# Mutating a nanobody against a YafQ family toxin

The target was a type II toxin-antitoxin system YafQ family toxin from Gammaproteobacteria.

Target sequence: MKNKLRILKPSNQFKRDLKKYLTETISSDYLVVMSCLLKDEIIPEKYRDHALTGDLKGCRDCHIKPDLVLIYRDTGERIELLRLGSHSELF

Starting nanobody, numbered sequentially rather than by an antibody scheme: QVQLQESGGGLVQAGGSLRLSCAASGSIFRILAMGWYRQAPGKQRELVAVIIDGLAFYADSVKGRFTISRDNAKNTVYLQMDSLRPEDTAVYYCNALIVSETPGEYWGQGTQVTVSS

Predicted complex (target, then binder):
């Protein structure tokens, strides 16, 4: 059975964030995190993937780099890419 | 495994056009990012254009003159280079972030673009 990848759906804000952080994002760390999300595999512990609470309940935080945070929502077959940036910028 | 093959470089007069191609072959589940860097003699390698997560981005120095596009059926990215200037002279390298059984970053061997005045 061939692997079936989930769908990535960038938000408009994620697209703007990606432009701002483009060169930092083009990296093996981004590839590893995104590969895990696409394949529905566990993200390695070094990236500190975890659920968010409060106003961001239902979203997840993943540290692609120590200060490059991906905020996303996992709806099952779809990964909604919401935000990308430094911790202080996003929180 | 996965290989990137560039083509389309060469010598062109200023104001002219070239089209680069980069084809990825091998066992590929998805190309997460694919694009072009360039390196002129004595300079650092710099990003020219990239398609990442389905979105196209350009270096300021080429915006409006270069267009990146992708043929997903062929796992190929194209760089249309119009209004070429002598400052665009460089070796152009294809780069890709590829999702496969073992995700990897790949580089082409480079193709020379020379723009004469």
């Amino acid at each position: 059975m061939k692997n079936k990848l989930r769908i990535l759906k960038p938000s408009n804000q994620f697209k703007r964030d990606l432009k701002k952080y483009l060169t930092e994002t083009i990296s093996s760390d981004y590839l590893v995190v995104m590969s895990c999300l696409l394949k529905d595999e566990i993200i390695p512990e070094k990236y500190r993937d975890h659920a968010l609470t409060g106003d961001l309940k239902g979203c997840r935080d993943c540290h692609i780099k120590p200060d490059l945070v991906l905020i996303y929502r996992d709806t099952g077959e779809r990964i909604e890419l919401l935000r990308l940036g430094s911790h202080s910028e996003l929180f | 495994q996965v290989q990137l093959q560039e083509s389309g470089g060469g010598l062109v007069q200023a104001g002219g056009s070239l089209r680069l191609s980069c084809a990825a072959s091998g066992s590929i589940f998805r190309i997460l990012a694919m694009g072009w860097y360039r390196q002129a003699p004595g300079k650092q390698r710099e990003l020219v254009a990239v398609i990442i997560d389905g979105l196209a981005f350009y270096a300021d120095s080429v915006k409006g003159r270069f267009t990146i596009s992708r043929d997903n059926a062929k796992n190929t990215v194209y760089l249309q280079m119009d209004s070429l200037r002598p400052e665009d002279t460089a070796v152009y390298y294809c780069n890709a972030l590829i999702v496969s059984e073992t995700p990897g970053e790949y580089w082409g061997q480079g193709t020379q673009v020379t723009v004469s005045s």

All structures and binding outcomes here are computed predictions, with no affinity measurements behind them.

## CDR1, CDR2 and the surface around target Y30

The first candidate, carrying the binder mutations R30->F/V50->I/D53->N, was predicted to bind more tightly than the starting design. In CDR1, F30 met target L5 and L38 as arginine had, but offered these leucines an uncharged ring. In CDR2, the larger I50 still lay against target L22 and I26, while N53 kept aspartate's hydrogen bond to target Y30 without its charge. A better match to a hydrophobic surface was a plausible cause, though no single mutation could be credited. This became the working design.

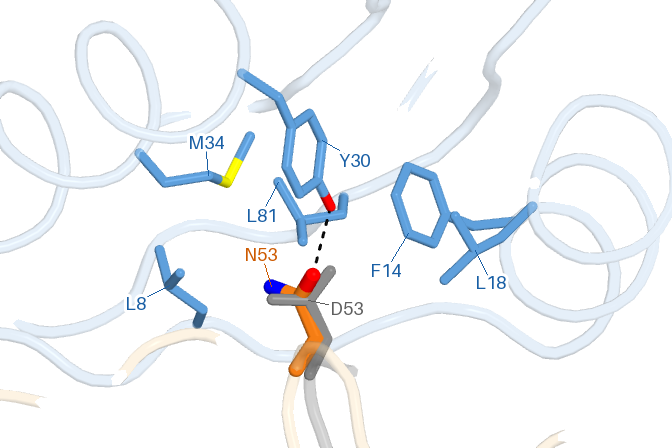
D53->N is shown near target L18, Y30 and M34, with the old side chain gray, the new one orange and target residues blue. These views use one predicted model apiece and draw its polar contacts as dashes; a bond that most other predictions lack is treated as absent in the text.

Benchmarked against the working design, N53->G/L55->D/G104->L ranked far lower for predicted binding. Glycine gave up the hydrogen bond and packing with target Y30. D55 still touched target K15, but no salt bridge appeared, and L104 in CDR3 only grazed target L31, as glycine had. Binder L32 also lost target Y30, suggesting a looser hold on this patch.

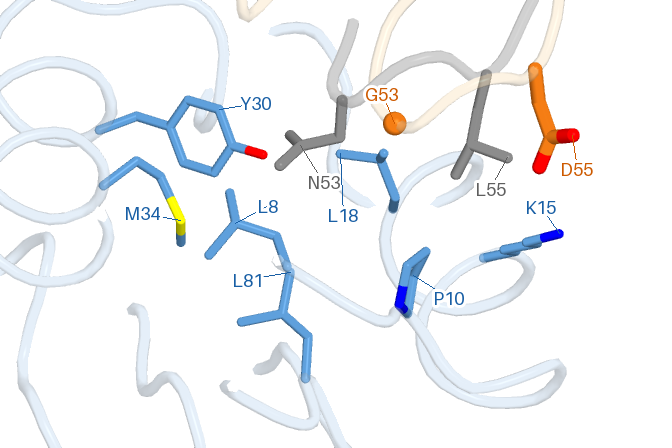
N53->G and L55->D are shown near target K15, L18 and Y30.

In the model, F30->I/E105->F appeared to leave the binder much worse at binding the target. I30 retained target L5 and L38, and F105 reached target I26, S27, S28 and L31, where glutamate had made no lasting contact. However, binder F29 lost target L5 and K39, and binder I52 moved from target Y30 to L18. The new CDR3 contacts may have come at the expense of the fit elsewhere.

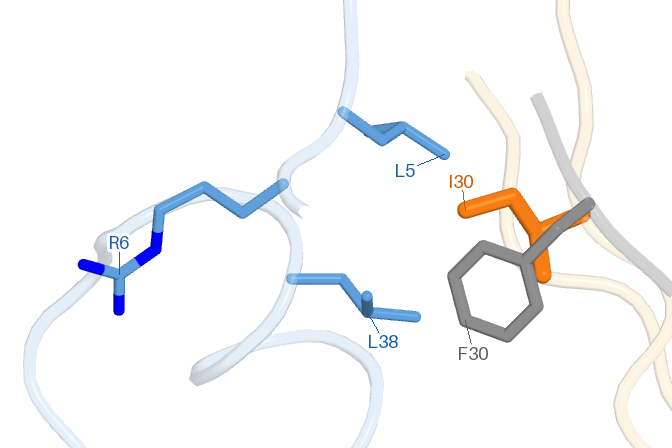
F30->I is shown near target L5, R6 and L38, with the old binder laid onto the new pose.

Against the working design, N53->K/L55->E/G104->L was predicted to make a far poorer binder. No reliable complex emerged, so the new contacts were unknown. A long, charged lysine might have been hard to accommodate where asparagine met target Y30, but the other mutations could also have contributed.

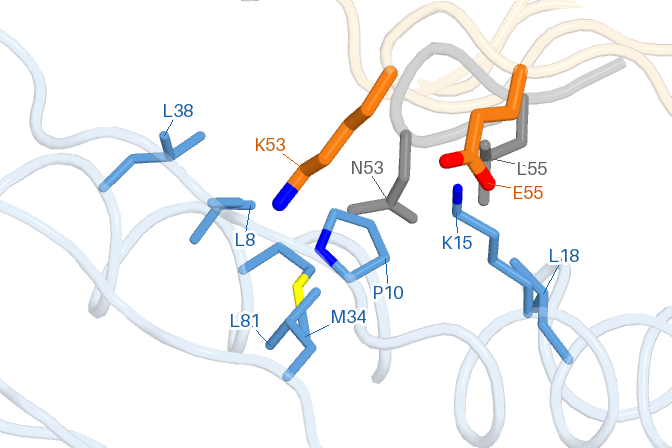
N53->K and L55->E are shown near target L8, K15 and L18, with the variant laid onto the earlier design's pose.

## The contacts around target L5, L31 and K39

The complex with the F29->W/I98->M variant was predicted to be tighter than that of the working design. W29 in CDR1 touched target K2, L5 and K39, as phenylalanine had, and its broader ring could plausibly cover more of the leucine and the lysines' hydrocarbon stems. Position 98 in CDR3 only brushed target L31 with either side chain. Binder S100 and E101 gained backbone hydrogen bonds to target K39. Both mutations entered the working design.

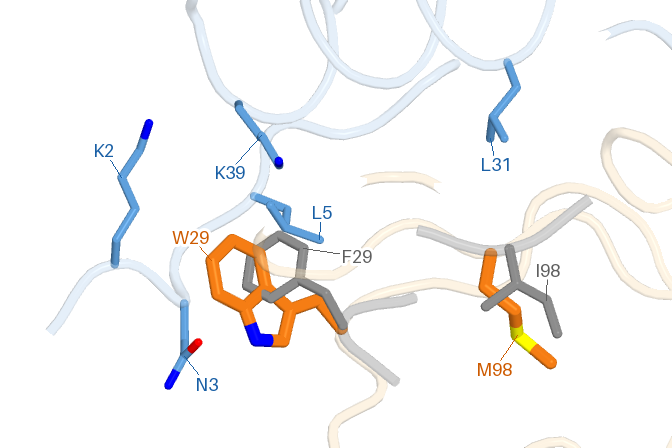
F29->W and I98->M are shown with target K2, L5, L31 and K39.

Compared with this new working design, W29->F/N53->L ranked far lower for predicted binding. F29 kept target L5 and K39 but lost K2. L53 touched target L8 instead of L18 and Y30, and its side chain could not form a hydrogen bond. Since phenylalanine had served at position 29 earlier, the lost polar contact was a reasonable, though unproven, suspect.

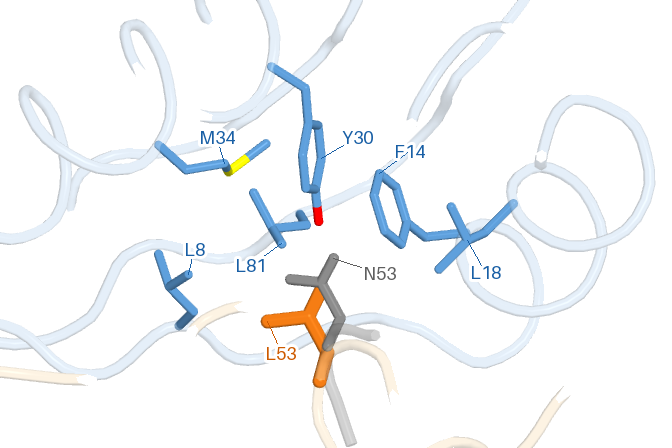
N53->L is shown among target L8, F14, L18 and Y30.

W29->F/L97->F/V99->I appeared, in the model, to leave the binder much worse at binding. In CDR3, L97 had rested against target I26 and L31, and V99 against target S35. Enlarging both might have crowded this surface, but the complex was too uncertain to tell.

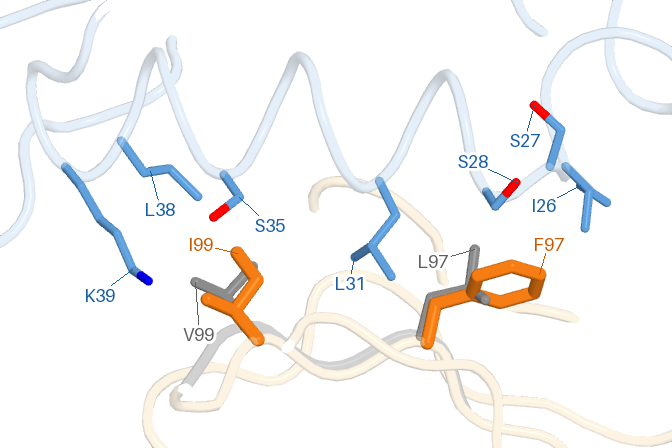
L97->F and V99->I are shown near target I26, L31 and S35.

Against the working design, W29->L/F57->Y was predicted to give a far poorer binder. L29 lost target K2 and barely reached L5 and K39. In CDR2, Y57 preserved phenylalanine's contacts with target L18, K19 and L22 and added a hydrogen bond to the backbone of target K15. Whatever that bond contributed, it did not rescue the pair.

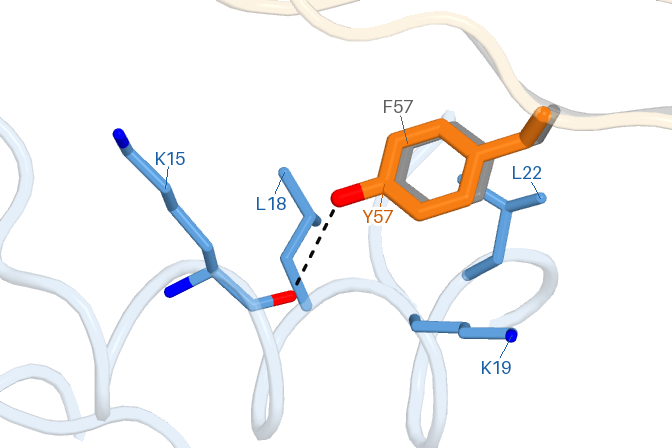
F57->Y is shown with target K15, L18, K19 and L22.

The N53->T/N95->D variant was predicted to bind about as tightly as the working design. T53 kept the hydrogen bond to target Y30, although it lost the packing against L18 and Y30. Position 95, at the base of CDR3, went from grazing target I26 to making no stable contact. A small polar residue therefore seemed adequate at position 53, but the working design was kept.

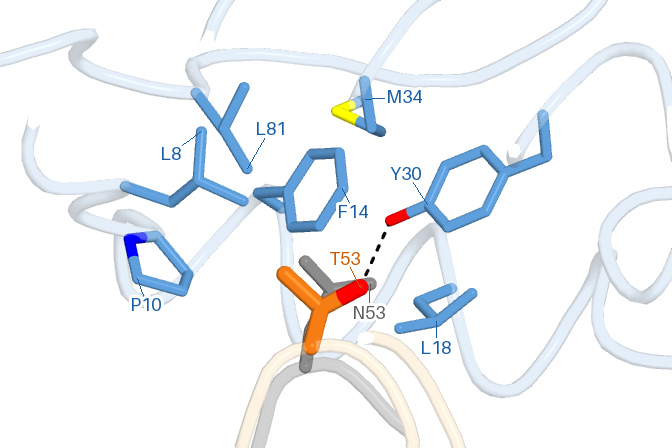
N53->T is shown near target L18, Y30 and M34.

Benchmarked against the working design, W29->L alone ranked lower for predicted binding. Leucine again only skimmed target L5 and K39, suggesting that it was too small to replace the ring. The loss was milder than with W29->L/F57->Y, which implied that tyrosine at position 57 had carried its own cost despite the extra hydrogen bond.

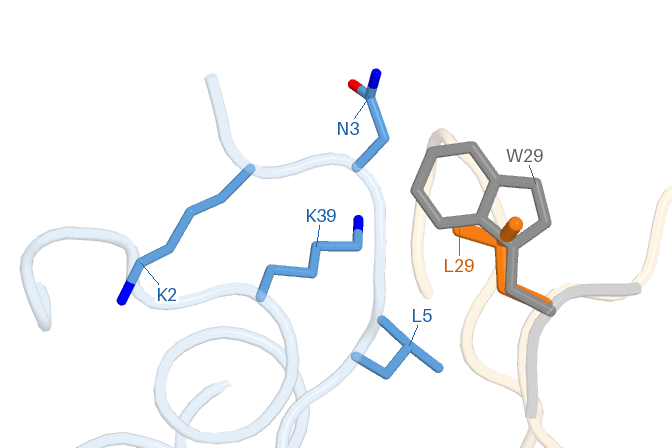
W29->L is shown with target K2, N3, L5 and K39.

## The target helix from Y30 to K39

In the model, L32->I/V99->L appeared to leave the binder much worse at binding. In CDR1, I32 kept target Y30 and M34 but lost L31, which the longer L99 now reached alongside S35. Binder P103 also lost target L31, and the backbone hydrogen bonds from binder S100 and E101 to target K39 disappeared. Even these conservative changes in shape seemed to unsettle CDR3.

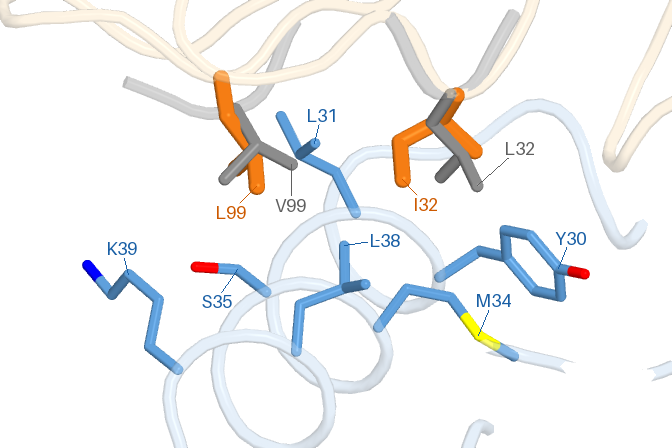
L32->I and V99->L are shown along target Y30, L31, M34 and S35.

Against the working design, L32->R/S100->A/G104->A was predicted to yield a far poorer binder. It could not be placed reliably on the target. Leucine at position 32 had sat against target Y30, L31 and M34, a largely nonpolar patch likely to disfavor arginine's charge, though the effects of the alanines could not be separated.

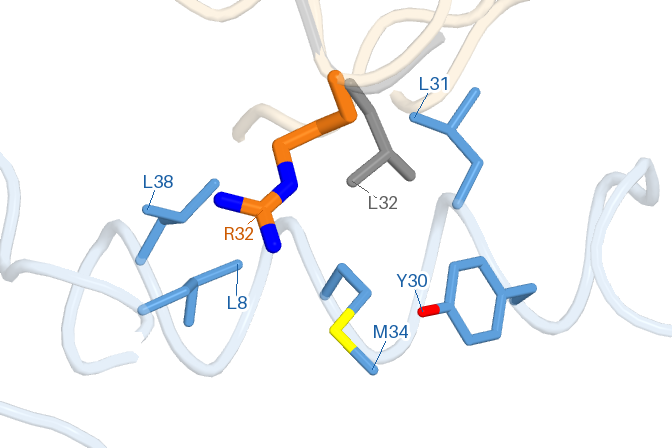
L32->R is shown near target Y30, L31 and M34, with the variant laid onto the earlier design's pose.

The complex with the I52->E/V99->M/S100->E variant was predicted to be far weaker than that of the working design. Its geometry remained unresolved. Glutamate replaced an isoleucine that had touched target T25 and Y30, where burying a charge could be costly. The other mutations altered the CDR3 segment facing target S35 and K39.

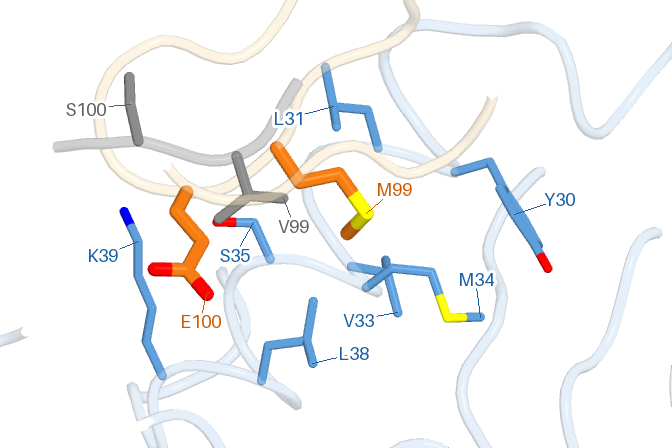
V99->M and S100->E are shown near target S35, L38 and K39, with the variant laid onto the earlier design's pose.

Compared with the working design, I52->L/S100->E ranked far lower for predicted binding. Again no dependable structure emerged. Position 52 stayed hydrophobic this time, so charge there could not explain both results. Either isoleucine's particular shape mattered or the shared S100->E was harmful, despite the nearby positive charge of target K39.

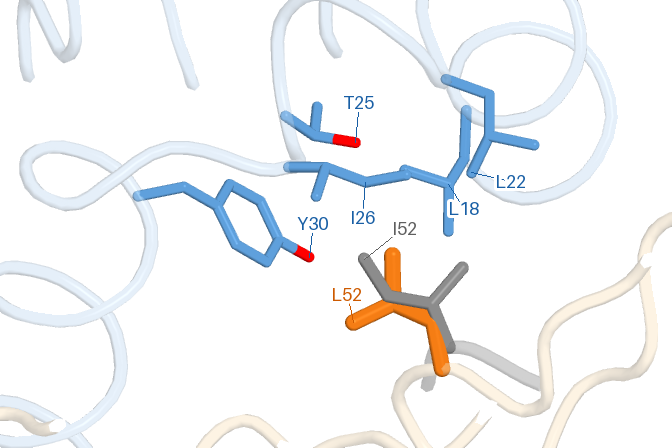
I52->L is shown among target L18, L22, T25, I26 and Y30.

## CDR3 position 98 and the CDR2 tip

In the model, M98->I appeared to leave the binder better at binding the target. Both residues merely brushed target L31, while binder I52 lost target T25 and binder L97 lost target I26, so the contacts did not explain the gain. The reversion was carried forward. The new working design differed from the first candidate only by F29->W, which isolated tryptophan as a predicted benefit.

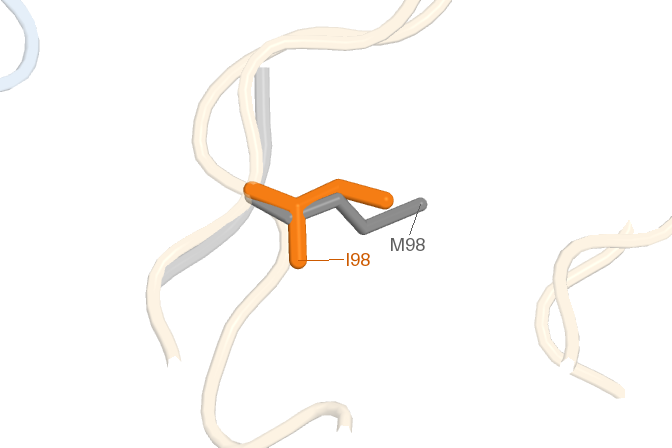
M98->I is shown with no target residue close enough to be drawn.

Against that working design, W29->Y/I52->M/N53->W was predicted to produce a far poorer binder. Y29 retained target L5 and K39, while M52 exchanged target Y30 for L18 and L22. W53 kept the hydrogen bond to target Y30 and reached L8, P10, F14 and L81. Yet binder F57 lost target L18 and binder L97 lost target L31, suggesting that the added bulk displaced established contacts.

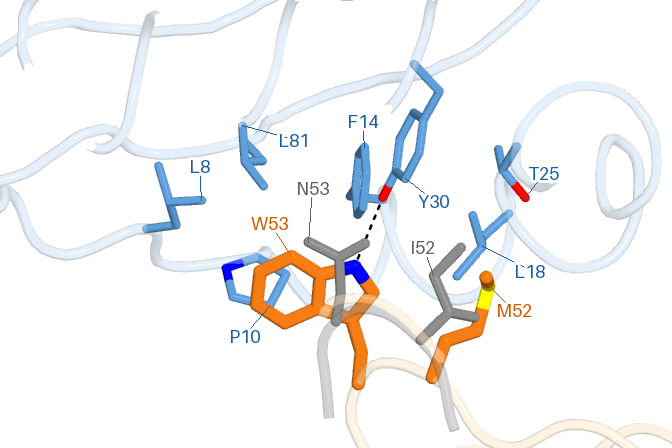
N53->W and I52->M are shown near target L8, P10, F14, L18, Y30 and L81.

## The interface as a whole

The best design overall was the one left by the M98->I reversion. It carried F29->W/R30->F/V50->I/D53->N relative to the start and was predicted to bind far better, with a confidently modelled interface.

Final sequence: QVQLQESGGGLVQAGGSLRLSCAASGSIWFILAMGWYRQAPGKQRELVAIIINGLAFYADSVKGRFTISRDNAKNTVYLQMDSLRPEDTAVYYCNALIVSETPGEYWGQGTQVTVSS

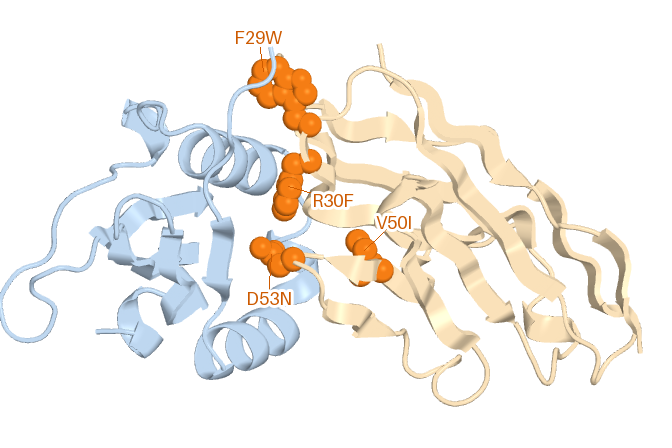
The whole final complex is shown with the target pale blue, the binder pale orange and side chains that differ from the start as orange spheres.

The predictions favored a largely hydrophobic binding surface. The clearest preference was for a large aromatic at binder position 29, against target L5 and K39, where tryptophan outperformed both phenylalanine and leucine. Beside it, binder F30 covered target L5 and L38, and binder L32 met target Y30, L31 and M34.

In CDR2, the favored design placed I50 against target L22 and I26, I52 against target Y30, L55 against target K15, and F57 against target L18, K19 and L22. Position 53 appeared to suit a small, neutral side chain, such as asparagine or threonine, that could hydrogen-bond to target Y30. In CDR3, L97, V99 and P103 lined target L31 and S35, while S100 and E101 made backbone hydrogen bonds to target K39.

The predictions disfavored leucine at binder position 29, methionine at 98 and probably tyrosine at 57. They also argued against introducing charge at 32, 52, 55 or 100, or bulk at 53, 97 or 99, although those mutations were tested only in combination. Extra contacts were no guarantee of tighter predicted binding, particularly when existing ones were lost.